# Mutating a minibinder against an SRPBCC family protein

The target, an SRPBCC family protein from an Actinomycetes bacterium: MPSARCQIELKVPADKAWAYAADPSRLPRWWPAVERVDRTNDESYTRWVMSPRGRAVPMAFRLAELEAGHKVIWQQDLAGTAFARSVRSSQETIEVVPSAGGSTVDISIKRRLKGTARLGSILVHRGQRRELSAAAENLKANLDG

The starting binder, 82 residues long: MDDDDDYDFDDPEVRRRAERQRRELYDQYRRALRSETLEELAVLAANGNPEVAARYLEDVDSADDILDDFLYLVFGVPPPDR

This is the structural model for those sequences.
Amino acid sequence: MPSARCQIELKVPADKAWAYAADPSRLPRWWPAVERVDRTNDESYTRWVMSPRGRAVPMAFRLAELEAGHKVIWQQDLAGTAFARSVRSSQETIEVVPSAGGSTVDISIKRRLKGTARLGSILVHRGQRRELSAAAENLKANLDG
Amino acid sequence: MDDDDDYDFDDPEVRRRAERQRRELYDQYRRALRSETLEELAVLAANGNPEVAARYLEDVDSADDILDDFLYLVFGVPPPDR
Repeated sequence: MPSARCQIELKVPADKAWAYAADPSRLPRWWPAVERVDRTNDESYTRWVMSPRGRAVPMAFRLAELEAGHKVIWQQDLAGTAFARSVRSSQETIEVVPSAGGSTVDISIKRRLKGTARLGSILVHRGQRRELSAAAENLKANLDG
Repeated sequence: MDDDDDYDFDDPEVRRRAERQRRELYDQYRRALRSETLEELAVLAANGNPEVAARYLEDVDSADDILDDFLYLVFGVPPPDR
């Protein structure tokens, strides 16, 4: 089962990093390929992701865990989507802690594949690492730049 | 099983395995997804949004676009050059 994570050291205090990184409405500014976010309520949002072939595709998320100021886990809603045939679960976690230089942000994606899709584990891991690395670079540029 | 493997994507063997996986997945899904499932795949590639699904189905060549986007959304596979 593939997972990916990335850790970012920021100069801003943890509460500022949290307010930015944990707010789904900010994703278009730092998460790659996210065109816009529709927030339905405090426990759910939809991100619209630009596909390689030029379509904006909705991906829905629900809140799985929240430790205000410190940690949030968003569970992807897979029902009725392309993911349901190949993915058992997909979660994204953002954690923020104070550090000597400001703050540390830890971003991770945990995706459990099912059936024959499990043969694609290297591809999923590679894609998620590229996605997280791009997001981390953008987050640092936006907050520390 | 918890997969925390840290693949070295500069390693030629890891790159070769990834390319083999990509090719096998494309072949497998292309064979499994006939014209009858094309409409279902369009809905799935659109993540259940009917307006986006209709956009996939407007184009004569949309079958490859649907498959490309499906594999990208699920596996992070960039589409091949066409």

The target site spans a largely hydrophobic helical stretch (T116 to R129), a loop carrying A82 and F83, and a strand-and-loop region with R53, R55 and V57. All structures and binding outcomes here are computed, not measured in the lab.

Each candidate mutates the baseline, the best design so far. Mutated residues belong to the binder, and the residues they contact belong to the target.

## 1. D6Y/L25Q

Q: D6 forms a salt bridge with target R129, and L25 rests against L123. Does D6Y/L25Q retain, exceed or fall short of the baseline's predicted binding?

A: It falls short, with no reliable pose. Losing a charge pair and a hydrophobic contact could both matter.

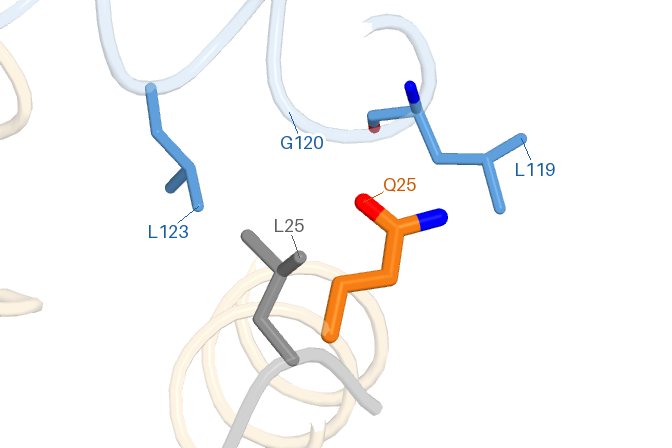
L25Q overlaid on the earlier pose, with the old side chain gray, the new orange, and target L119, G120 and L123 blue. Throughout, dashed lines are the polar contacts of just the one model drawn; some don't hold up in repeat predictions, and the text doesn't count them.

## 2. D3M/V52P/F75I

Q: D3 touches target M1 and S3, V52 meets W48, and F75 covers A117, G120 and V124. Does D3M/V52P/F75I strengthen predicted binding?

A: No, it weakens, and the binder's placement is uncertain. Proline may disrupt binder helix 3, and isoleucine may not fill the ring's space.

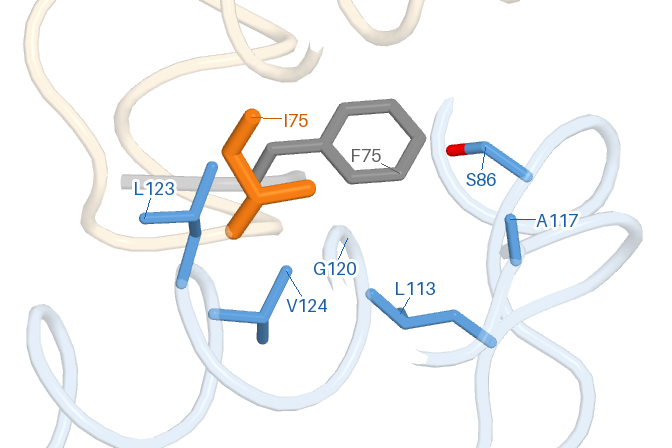
F75I near target A117, G120 and V124.

## 3. F9W/D68S/L73M

Q: F9 lies against target I122, H125, R126 and R129, D68 pairs with R53, and L73 contacts V57 and F83. Gain, loss or no change from F9W/D68S/L73M?

A: A predicted loss. Without a trustworthy pose, the removed charge and both reshaped hydrophobic side chains remain suspects.

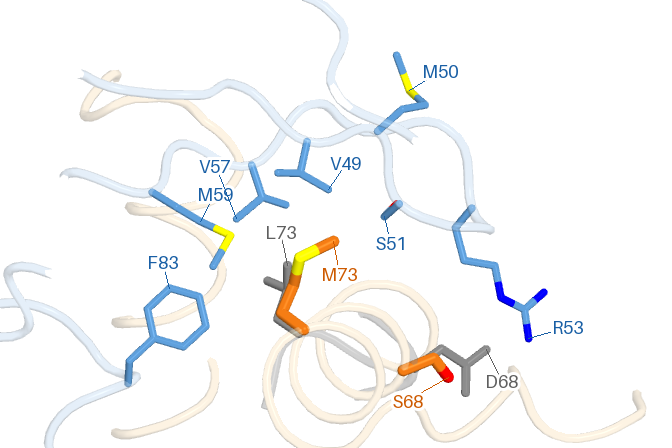
L73M and D68S near target R53, V57 and F83.

## 4. F70I/Y72H

Q: In binder helix 4, F70 contacts target A82 and Y72 contacts P52. Does F70I/Y72H match, beat or trail the baseline's modelled binding?

A: It beats it and becomes the baseline. I70 only grazes A82, while H72 keeps P52. Binder D59 and D69 gain salt bridges to R55 and R53, though D69 loses hydrogen bonds, so the benefit may be indirect.

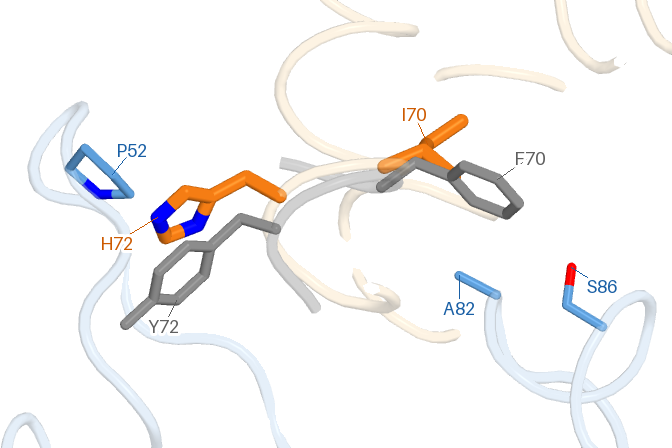
F70I and Y72H near target P52, A82 and S86.

## 5. D4L/N47G

Q: D4 skims target S3 and R5. Loop residue N47 touches V57, T81 and F83 and hydrogen-bonds to the P58 and A82 backbones. Does D4L/N47G improve predicted binding?

A: No, it gets weaker. L4 and G47 make only faint contact, and glycine plausibly sacrifices the amide's link between two target segments.

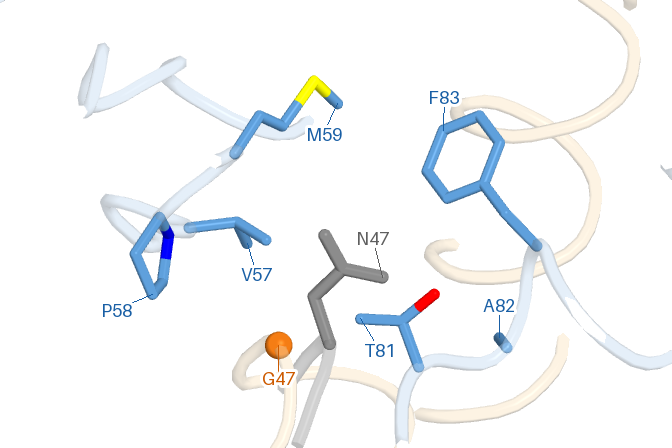
N47G near target V57, P58, T81 and A82.

## 6. F9Y/L73V

Q: F9 sits against target I122, H125 and R126, and L73 against V57 and F83. Gain, loss or no change from F9Y/L73V?

A: A large predicted loss. No dependable pose emerges to show whether the added hydroxyl or the shorter side chain is responsible.

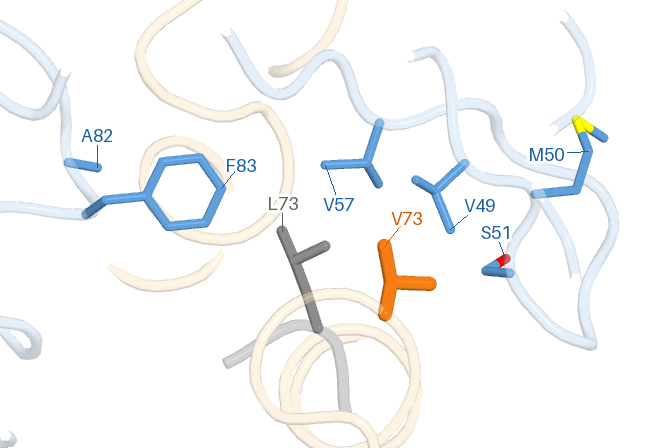
L73V near target V57 and F83.

## 7. Q28L/A32Q/V74I

Q: Q28 hydrogen-bonds to target T116, A32 brushes R85, and V74 contacts A82 and F83. Does Q28L/A32Q/V74I retain, exceed or fall short of the baseline's computed binding?

A: It exceeds it, and all three carry forward. L28 packs against T116, Q32 grazes it, and I74 keeps A82. Leucine may suit threonine's methyl group, but its contribution isn't isolated.

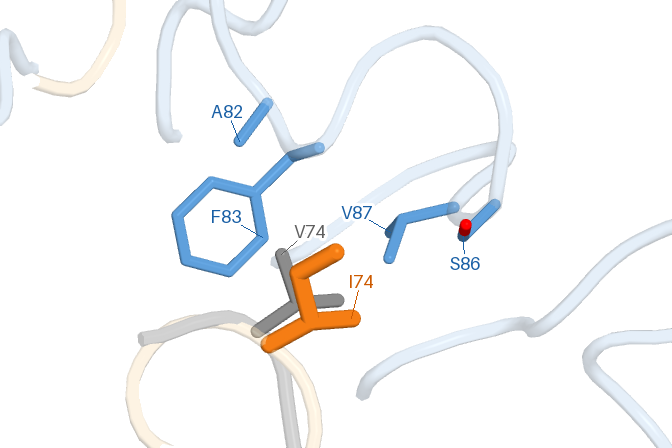
V74I near target A82 and F83.

## 8. F9Y/A45V/N47G

Q: F9 contacts target I122, H125 and R126, A45 just reaches V57, and N47 links the P58 and A82 backbones. Does F9Y/A45V/N47G strengthen predicted binding?

A: No, it weakens. V45 packs against V57, but G47 loses the amide's bonds. Y9 hydrogen-bonds to H125 and the R126 backbone while leaving I122, possibly a poor trade.

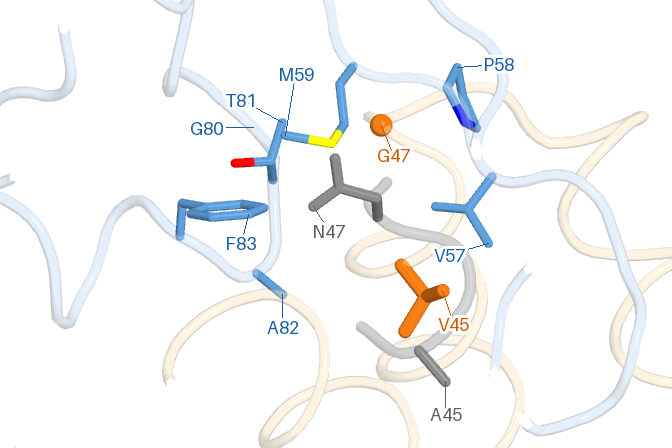
N47G and A45V near target V57, P58 and T81.

## 9. A45V/N47G

Q: Again, A45 skims target V57, and N47 bonds to P58 and A82. Gain, loss or no change from A45V/N47G alone?

A: Essentially no predicted change, so the baseline stays. V45's contact with V57 and a backbone bond from binder L44 to A82 may offset the missing asparagine. Candidate 8 differs only by F9Y, which implicates tyrosine in that loss.

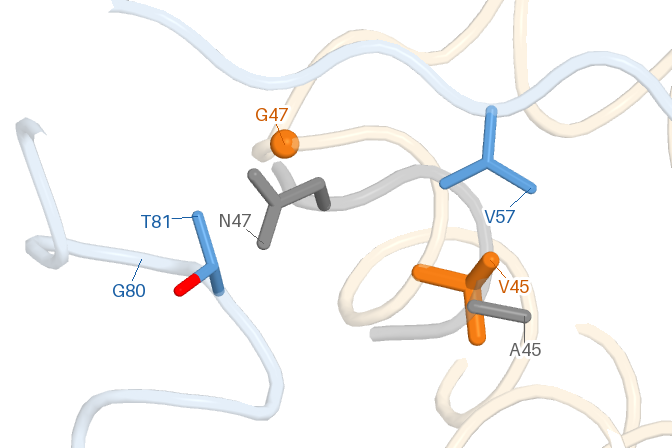
N47G and A45V near target V57, G80 and T81, with the old binder overlaid on the new pose.

## 10. F75I/P78D

Q: F75 covers target A117, G120 and V124, while P78 lightly touches R130. Does F75I/P78D match, beat or trail the baseline's predicted binding?

A: It trails far behind, even though D78 forms salt bridges with R126 and R130. I75 keeps only V124. Small alanine and glycine residues probably leave a hollow that a phenyl ring fills better.

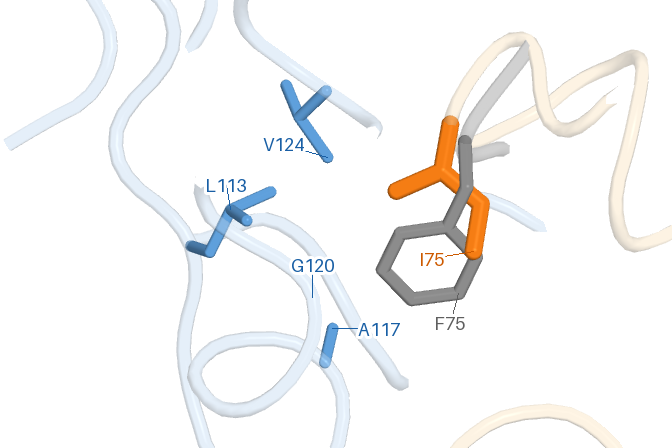
F75I near target L113, A117, G120 and V124.

## 11. D5S/Y7K/L73E

Q: D5 brushes target S3 and H125, Y7 contacts I122, H125 and R129, and L73 meets F83. Does D5S/Y7K/L73E strengthen modelled binding?

A: No, it gets much weaker. S5 and K7 hold no lasting contact, while E73 stays against F83. Likely costs are the lost aromatic packing and a charge on a hydrophobic patch.

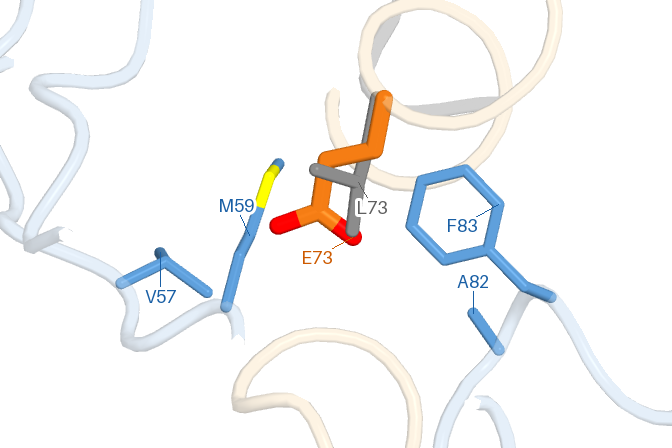
L73E near target V57, M59 and F83.

## 12. D5A/D59Y/D69E

Q: D5 grazes target S3 and H125, while D59 and D69 form salt bridges with R55 and R53. Gain, loss or no change from D5A/D59Y/D69E?

A: A large predicted loss. A5 skims R129, and E69 keeps its bridge and adds a hydrogen bond to S51. Y59 hardly meets R55, making that lost charge pair a plausible cause.

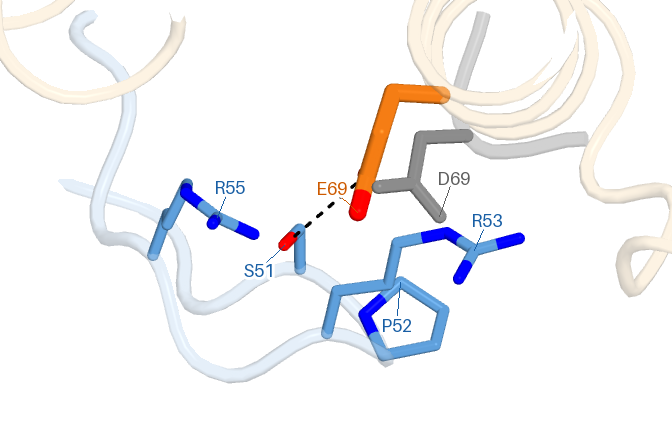
D69E near target S51, R53 and R55.

## 13. D3E/L44F

Q: D3 has no stable contact, and L44 in binder helix 2 rests on target A82. Does D3E/L44F retain, exceed or fall short of the baseline's predicted binding?

A: It falls far short. E3 stays unengaged, while F44 reaches T81, A82 and R85. The contacts don't explain the drop, though the ring may be too bulky.

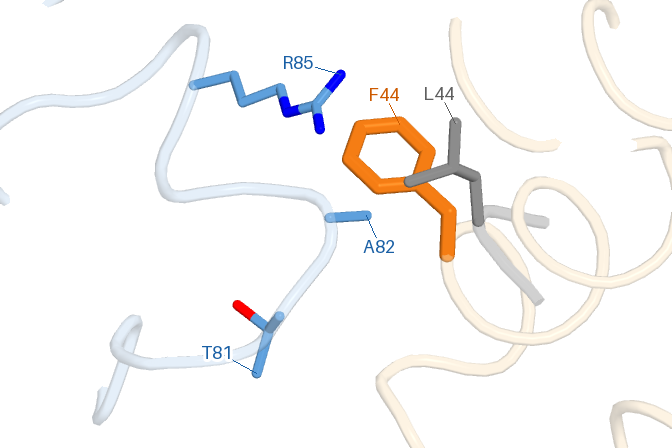
L44F near target T81, A82 and R85.

## 14. A18V/P78K

Q: A18 in binder helix 1 just reaches target I122, L123 and R126, and P78 brushes R130. Does A18V/P78K strengthen predicted binding?

A: Yes, and this becomes the baseline. V18 packs against I122, while K78 finds no steady partner. Valine's extra hydrophobic bulk is a plausible reason, although lysine could contribute.

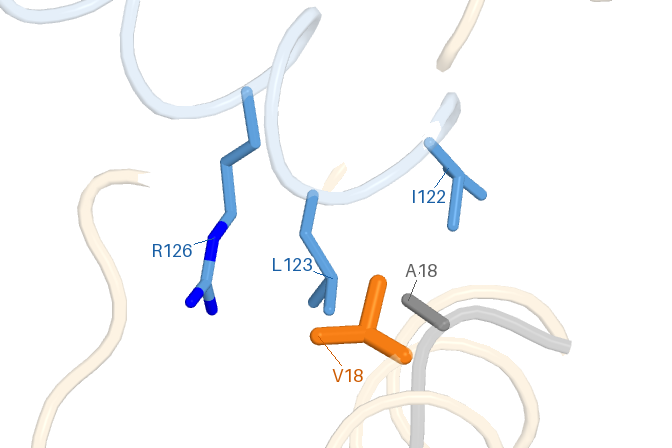
A18V near target I122, L123 and R126.

## 15. Q21A/A45V

Q: Q21 lies against target I122, and A45 grazes V57. Gain, loss or no change from Q21A/A45V?

A: A predicted gain, and both are kept. A21 meets L123 and V45 meets V57, while binder V18 adds R126, and binder E24 and L25 add L119. A smaller residue at 21 may let the helices settle together, but either mutation could drive the gain.

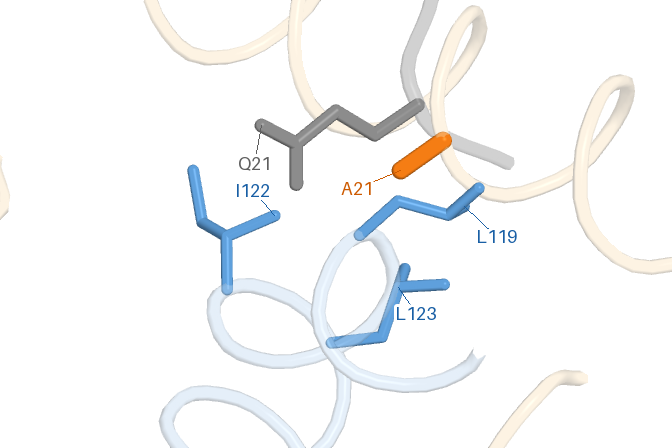
Q21A near target L119, I122 and L123.

## 16. F9Y/L73V

Q: F9 now touches target I122, H125, R126 and R129. L73 contacts V57 and F83, with a backbone bond to R111. Does F9Y/L73V match, beat or trail this baseline's predicted binding?

A: It trails by a wide margin. V73 keeps leucine's partners, whereas Y9 gives up I122 and R129 and hydrogen-bonds to H125 and R126. As in candidate 8, tyrosine looks costly, though valine isn't cleared.

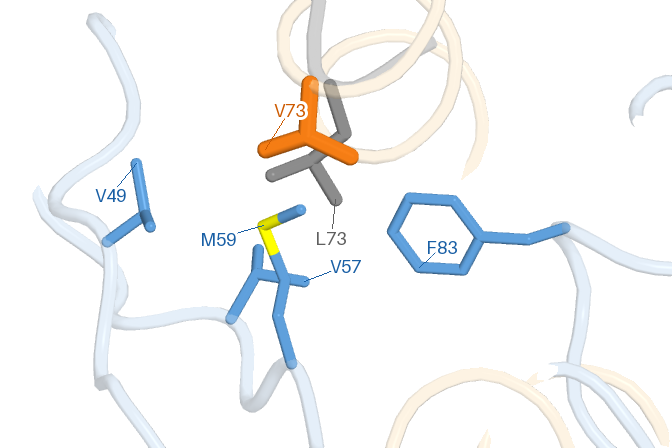
L73V near target V49, V57, M59 and F83.

## What this target wants

Candidate 15 is the best design, with a confidently modelled interface and far better predicted binding than the start. It carries A18V/Q21A/Q28L/A32Q/A45V/F70I/Y72H/V74I/P78K.

Its sequence: MDDDDDYDFDDPEVRRRVERARRELYDLYRRQLRSETLEELAVLVANGNPEVAARYLEDVDSADDILDDILHLIFGVKPPDR

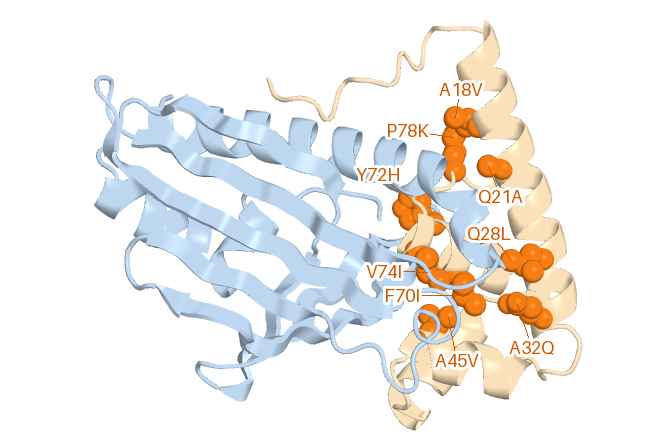
The final complex, with the target pale blue, the binder pale orange, and side chains that differ from the start as orange spheres.

Because mutations come in groups, most single-position preferences are inferences. Along the target's helical stretch, the predictions favor hydrophobic coverage: aromatic rings at binder positions 7, 9 and 75, compact V18 and A21, and leucines at 25 and 28.

Around target V57, A82 and F83, they favor aliphatic side chains at binder positions 44, 45, 70, 73 and 74. Binder N47 hydrogen-bonds to the target backbone, though glycine appears tolerable when paired with V45. Facing target R53 and R55, they favor keeping the binder's aspartates at 59, 68 and 69.

The predictions argue against tyrosine at binder position 9 and, less directly, against replacing F75's ring, enlarging L44, swapping out L73 or removing D59's charge. New hydrogen bonds or salt bridges do not appear to repay lost packing at positions 9 and 75.